Side-chain substitutions in a minibinder against a chemoreceptor zinc-binding protein

The target is a chemoreceptor zinc-binding domain-containing protein from Alphaproteobacteria, and the sequence shown may be one domain of it.

Target sequence: MTSYSEMTEEIAAAQMKHLKWRGNLARAIAQGRSEISPEKAGCDRSCDFGKWFHGPSIPAELKSGEAWNAINAAHASFHKTAAEVLTLAIGGQPEEARALLTGTFCDKADGVLKALSLWKYEMKTKDQEQS

Starting minibinder, 94 residues: SRPELKAYLDAFERLRAFALPLAEQMSPRVVRAIDALHRRFLDVRARAARAEREGASEAEIDRLIDELGGLVEELFGALDDAFEAYFEKRRRAQ

Predicted structure:
Amino acid sequence: MTSYSEMTEEIAAAQMKHLKWRGNLARAIAQGRSEISPEKAGCDRSCDFGKWFHGPSIPAELKSGEAWNAINAAHASFHKTAAEVLTLAIGGQPEEARALLTGTFCDKADGVLKALSLWKYEMKTKDQEQS
Amino acid sequence: SRPELKAYLDAFERLRAFALPLAEQMSPRVVRAIDALHRRFLDVRARAARAEREGASEAEIDRLIDELGGLVEELFGALDDAFEAYFEKRRRAQ
């Protein structure tokens, strides 16, 4: 079981990791290639955050909560759109990939980051309640 | 040029655009923090534009990307403070 303090650290790390996806996708478009496949990019449960987020260290009552479910949906949508950007990028459609990256993907990425900030606040209040 | 640089500049602007109106409603202290971060961001943006024009080395670009990452991380902290101020103000109003 992860303490609420440790969860806020994981959430902060996840925010930075998801920010880096914007840069990684922008690079993939510019190069017309990617080290990660669209299939792998689309797997929200396979990334380090996804494994932790769905894993046993998260208390079950949090997984039934509104914040957790909002993050789950936003994170899945983020990965789906990331895969679509990569498909376009490596498939010779860089202008379409760039439009998707700067439009829908950024909206999804913003959604994940905002949801994680709200969840981080919730974790901080639960930690204070347990002190 | 490094496309990551533009992506991270855009990310800062988008996050600031979300955080600032929330902070303006709730906390002058958080507004001041966001404004201070914005001034530092504008300096990095100016240096990034210069680096692009002058064909700066990969190492120089990497340092700018690292600075932007740090500013975004600080801006997440300001967003957290804005959320905290929002909920505290609502609690007092009840």

The target site spans two helical stretches, Q15 to A30 and T102 to K124, where hydrophobic side chains lie among charged ones. The binder faces it with helices 1 and 3. All structures and outcomes here come from computation, not measurement. Each candidate makes one substitution in the parent sequence, the best binder so far.

Problem 1. Binder F83, in helix 3, rests against target S117 and L118. What does F83M do?

Solution. The candidate ties with the parent sequence, which is kept. M83 still touches L118 but loses S117, and binder R14 stops packing against target D110. A flexible hydrophobic chain seems an adequate stand-in for the ring.

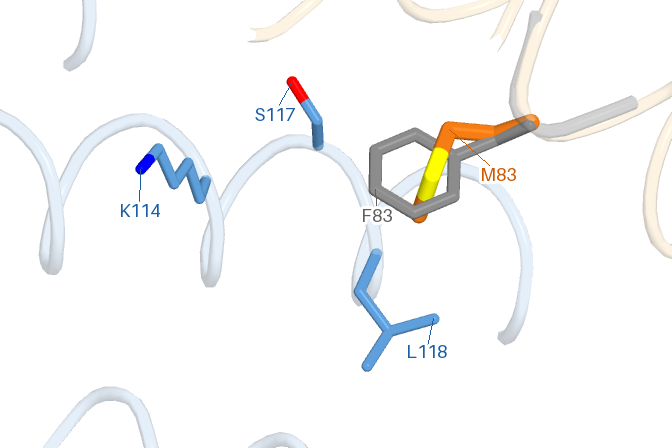
F83M beside target K114, S117 and L118, with the old side chain gray, the new one orange and target residues blue. These views use one predicted model apiece and draw its polar contacts as dashes; the text counts only contacts that most of the models share.

Problem 2. In helix 1, binder R14 forms salt bridges with target D107 and D110, packs against C106 and D110, and lies near the like-charged R22. How does R14F fare?

Solution. It is far inferior by the score, with no reliably predicted placement. Phenylalanine cannot pair with the aspartates, a loss that probably outweighs any relief from repulsion by R22.

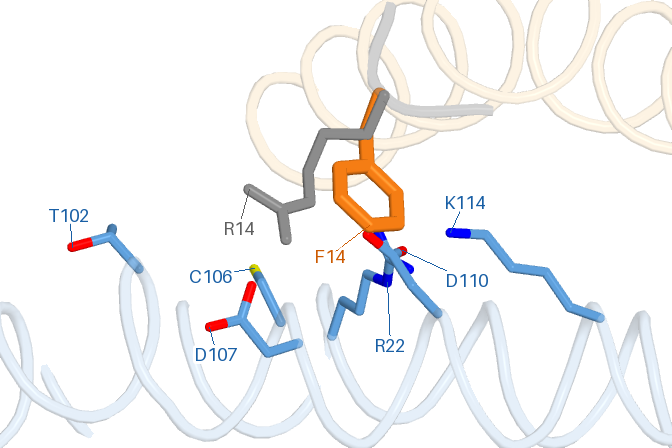
R14F overlaid on the parent's pose, near target R22, C106, D107 and D110.

Problem 3. Binder D80, in helix 3, lies against target K120 and forms a salt bridge with it. What follows from D80S?

Solution. The modelled interaction gets much weaker, and the binder's position becomes uncertain. Serine is polar but short and neutral, so the missing charge pair is the likely cause.

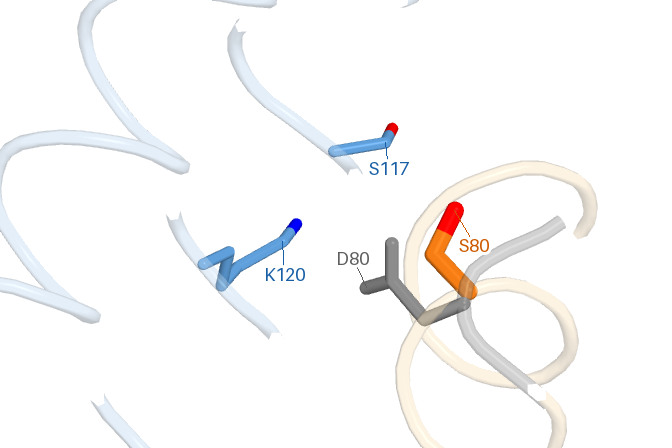
D80S overlaid on the parent's pose, near target S117 and K120.

Problem 4. Binder Y8, in helix 1, contacts target L19 and K20. How does Y8S compare?

Solution. By the score it is far inferior, and no dependable pose emerges. Serine presumably cannot cover the leucine and the lysine's hydrocarbon stem as a ring does.

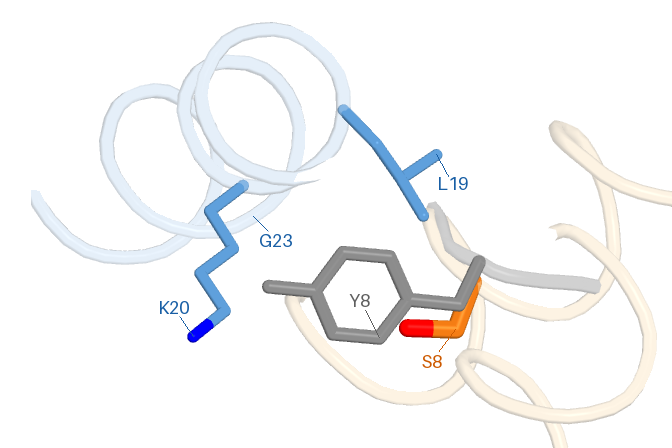
Y8S overlaid on the parent's pose, near target L19, K20 and G23.

Problem 5. Late in helix 3, binder F87 meets target L118 and Y121. What happens with F87M?

Solution. The modelled interaction becomes far weaker. Methionine is also hydrophobic, and without a trustworthy pose the contacts offer no explanation.

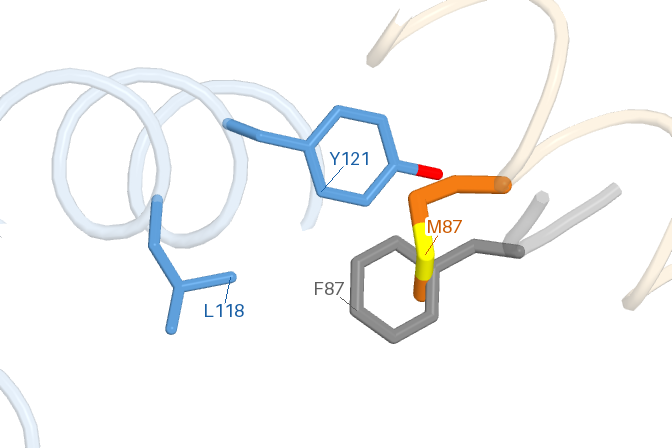
F87M with target L118 and Y121.

Problem 6. Binder F83 still sits on target S117 and L118. What does F83I do?

Solution. This candidate is far superior by the score and becomes the parent sequence. I83 keeps both contacts and adds target Y121, although packing is lost between binder R14 and target D110, and between binder L79 and target S117. Since methionine made no difference, isoleucine's compact, branched shape probably matters more than hydrophobicity alone.

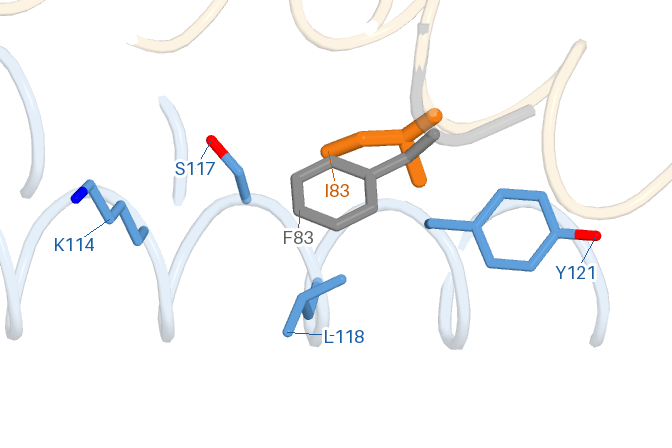
F83I with target S117, L118 and Y121.

Problem 7. With I83 in place, binder F87 leans on target Y121. How does F87Q fare?

Solution. The modelled interaction gets much weaker. Q87 still touches Y121, and binder Y8 gains a hydrogen bond to the backbone of target K20. These contacts do not explain the drop, though partly burying a polar amide may be costly.

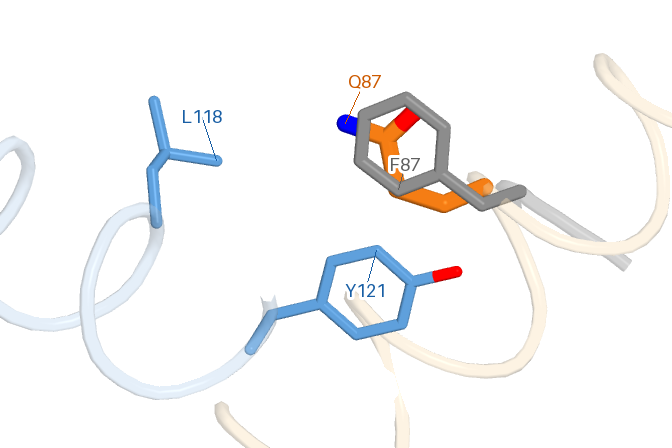
F87Q with target L118 and Y121.

Problem 8. Binder D80 retains its salt bridge to target K120. What is the effect of D80Y?

Solution. The result is far inferior by the score, and the binder cannot be placed with confidence. A large neutral residue fares as poorly as a small one, again suggesting that the charge matters.

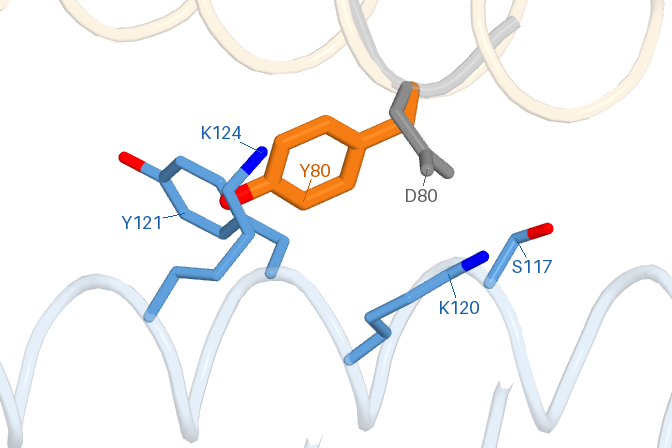
D80Y overlaid on the parent's pose, near target S117, K120, Y121 and K124.

Problem 9. Binder L79, in helix 3, now only grazes target S117. What does L79K bring?

Solution. It brings a much weaker modelled interaction. K79 hydrogen-bonds to S117 and binder F76 reaches target L19, but binder I83 loses target S117 and L118. The new bond seems to come at the expense of more valuable packing.

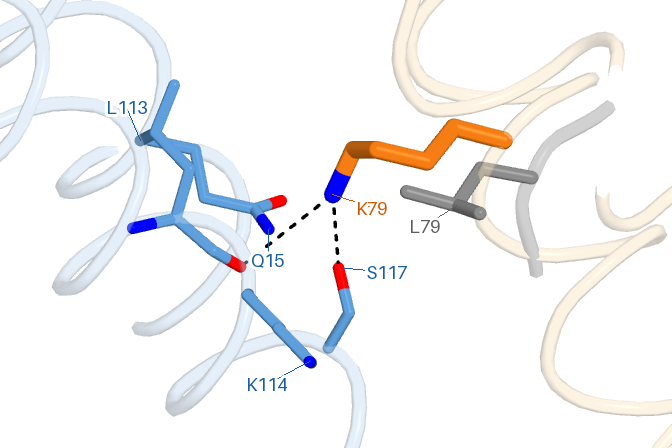
L79K with target Q15, L113, K114 and S117.

Problem 10. The ring of binder F87 lies against target Y121. What happens when F87G removes it?

Solution. The candidate is about level by the score, and F87 stays. G87 hardly reaches Y121. The ring thus appears dispensable in this parent sequence, so glutamine's penalty probably comes from the group it introduces.

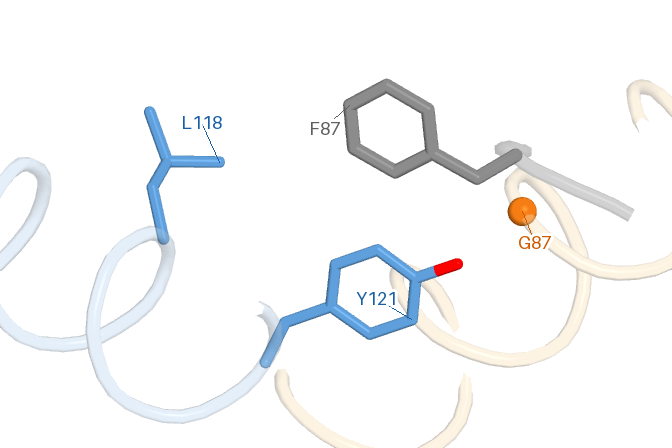
F87G with target L118 and Y121.

Problem 11. Binder A7, in helix 1, sits against target R22. How does A7T compare?

Solution. It is inferior by the score. T7 keeps R22 and hydrogen-bonds to the backbone of target G23. Binder Y8 and V72 gain target M16, and binder A11 gains target L19. However, binder E4 loses its packing against target G23 and R27, and Y8 loses target K20. The larger side chain may nudge helix 1 into a poorer fit.

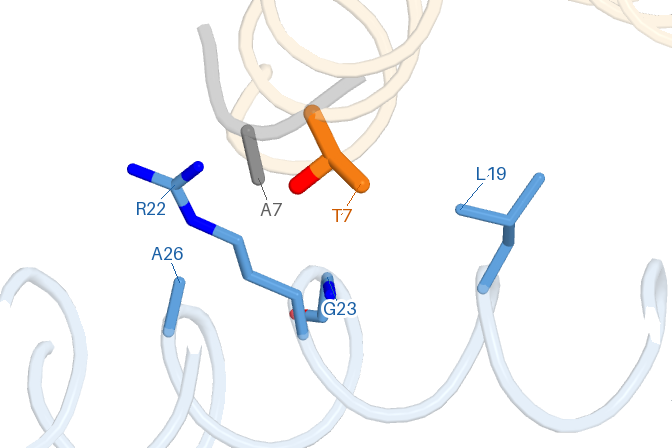
A7T with target L19, R22, G23 and A26.

Problem 12. Binder D80 pairs with target K120. What does the charge reversal D80K do?

Solution. The modelled interaction gets far weaker, leaving no reliable pose. Lysine likely replaces attraction with repulsion, consistent with the need for an acid suggested by serine and tyrosine.

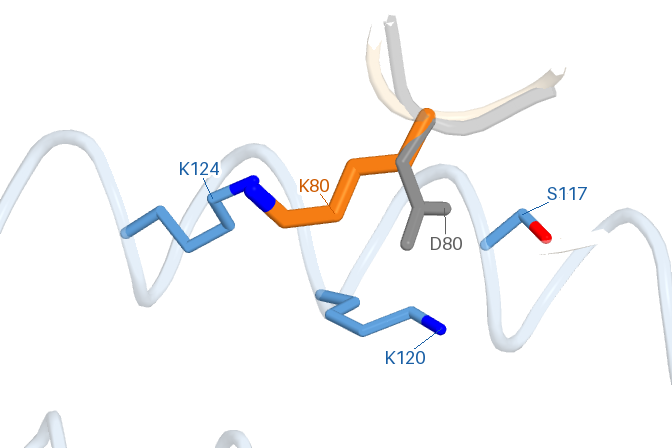
D80K overlaid on the parent's pose, near target S117, K120 and K124.

Problem 13. Binder F18, in helix 1, rests on target K114. What follows from F18I?

Solution. The modelled interaction is essentially unchanged, so F18 stays. I18 touches target D110 as well as K114, and binder L79 regains target S117. Extra contacts need not improve a prediction.

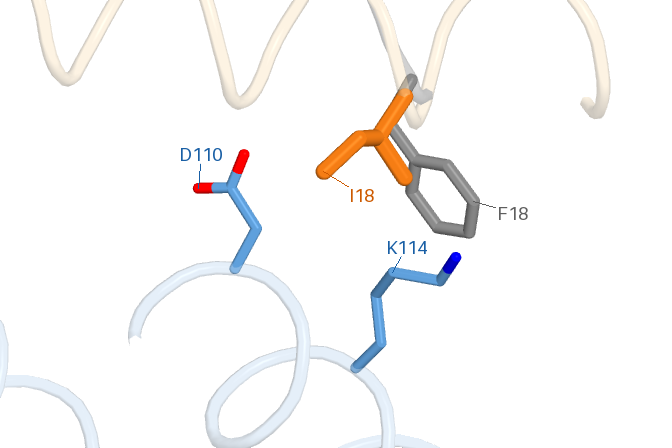
F18I with target D110 and K114.

Problem 14. Binder E73, in helix 3, contacts target M16. How does E73Q fare?

Solution. It is about even by the score and is not adopted. Q73 keeps M16, which binder V72 also reaches, while binder A11 loses target R22. Packing against methionine probably needs no charge.

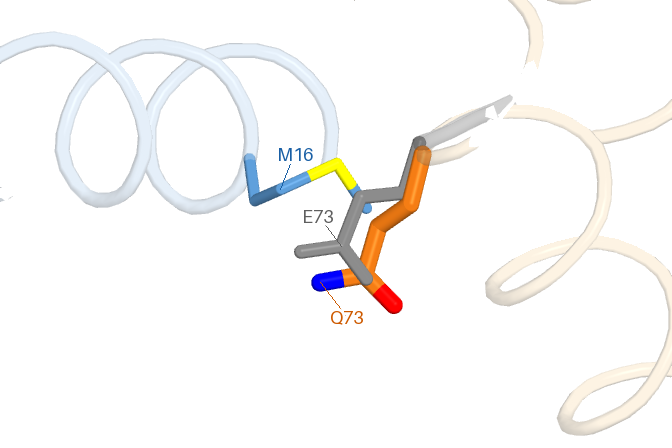
E73Q with target M16.

Problem 15. Binder F76, in helix 3, touches target Q15, M16 and L113. What is the effect of F76I?

Solution. The modelled interaction gets stronger, and this candidate becomes the parent sequence. I76 keeps Q15 and L113 but gives up M16. Binder D80 trades its packing against target K120 for a hydrogen bond to target S117, while retaining the salt bridge. The smaller side chain may let helix 3 settle more favorably.

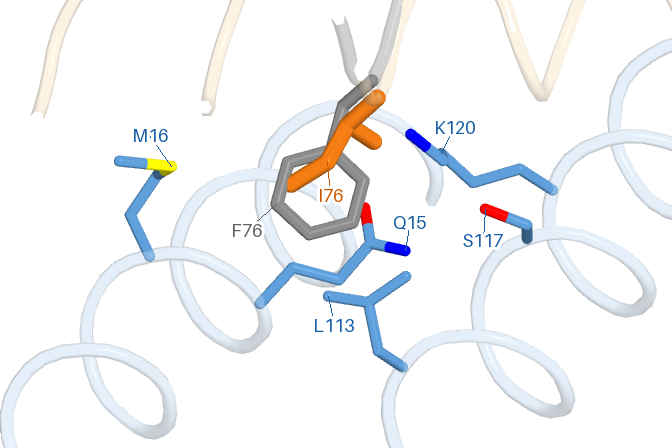
F76I with target Q15, M16, L113, S117 and K120.

Problem 16. Near the end of helix 3, binder R91 now hydrogen-bonds to target Y121. What does R91K do?

Solution. By the score little changes, and R91 remains. K91 only brushes Y121, but binder E88 forms a hydrogen bond to that tyrosine, which may compensate.

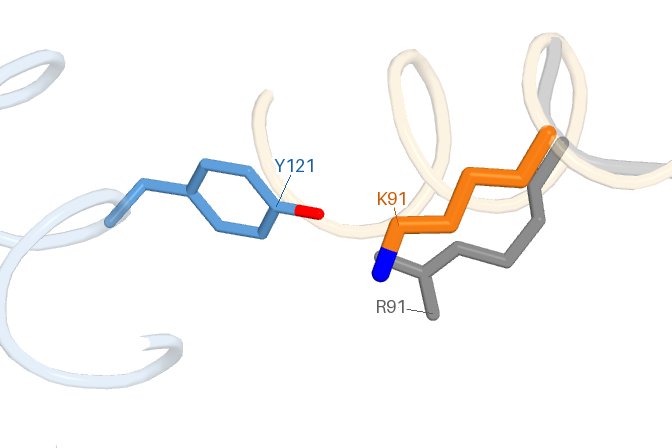
R91K with target Y121.

Problem 17. Binder F18 still contacts target K114. How does F18I fare now that I76 is present?

Solution. The modelled interaction again holds steady, and F18 is kept. I18 touches target D110 and K114, and binder R14 resumes packing against D110. Either hydrophobic side chain seems to serve.

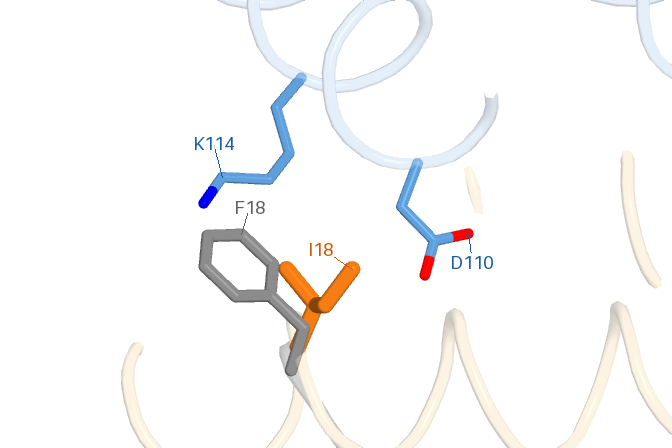
F18I with target D110 and K114.

Problem 18. Binder V72, in helix 3, lies against target L19. What happens with V72N?

Solution. The two are comparable by the score, so V72 stays. N72 keeps L19. Binder Y8 gains target G23 and a hydrogen bond to the backbone of target K20, binder R14 packs against target D110, and binder P3 loses target R27. These shifts may offset one another.

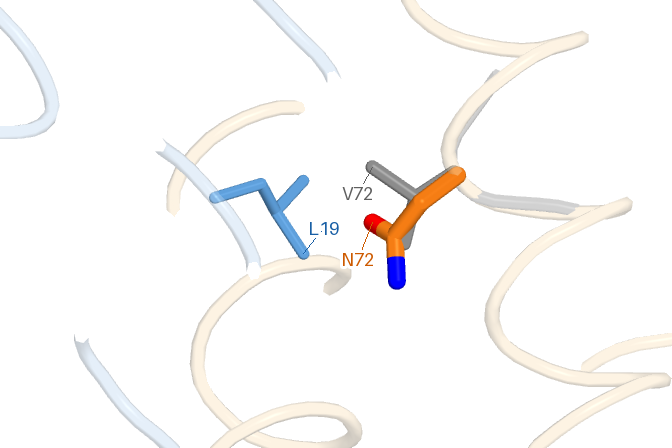
V72N with target L19.

Problem 19. Binder M26, in helix 1, has no lasting contact with the target. What does M26G do?

Solution. The modelled interaction stays about the same, and the parent sequence is retained. G26 also makes no consistent contact, though binder R14 gains packing against target D110. Lying outside the interface probably makes this position tolerant.

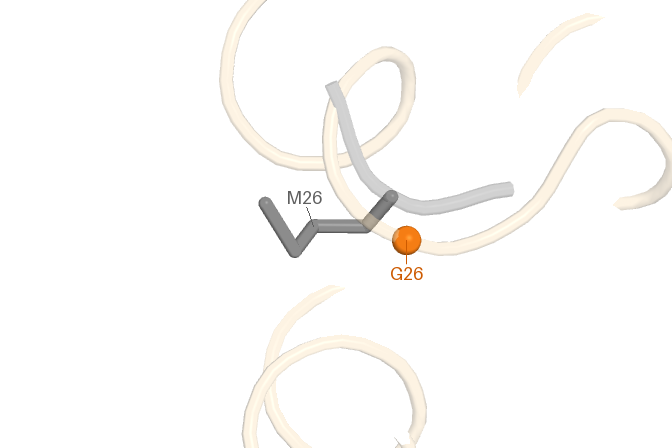
M26G, with no target residue close enough to draw.

The best design overall carries F76I+F83I. It is far superior to the start by the score, and its interface is predicted with confidence.

Final sequence: SRPELKAYLDAFERLRAFALPLAEQMSPRVVRAIDALHRRFLDVRARAARAEREGASEAEIDRLIDELGGLVEELIGALDDAIEAYFEKRRRAQ

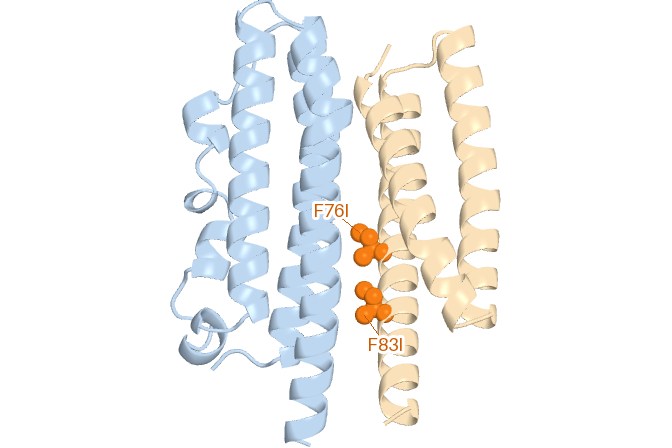
The final complex, with the target pale blue, the binder pale orange and the side chains that differ from the start as orange spheres.

Against this target, the predictions favor compact, branched hydrophobic residues on binder helix 3: I76 against target Q15 and L113, and I83 against target S117, L118 and Y121. They also favor complementary charges, with binder R14 facing target D107 and D110, and binder D80 facing target K120. On helix 1, they prefer a large ring at position 8, over target L19 and K20, and a small alanine at position 7.

Binder positions 18, 26, 72, 73 and 91 tolerate the substitutions tried. Position 87 is harder to read, since glycine matches phenylalanine while methionine and glutamine fare badly in the backgrounds tested. Beyond those two residues, the predictions argue against removing the charge at 14 or 80, shrinking Y8, enlarging A7, or placing lysine at 79, even where the substitution adds a hydrogen bond.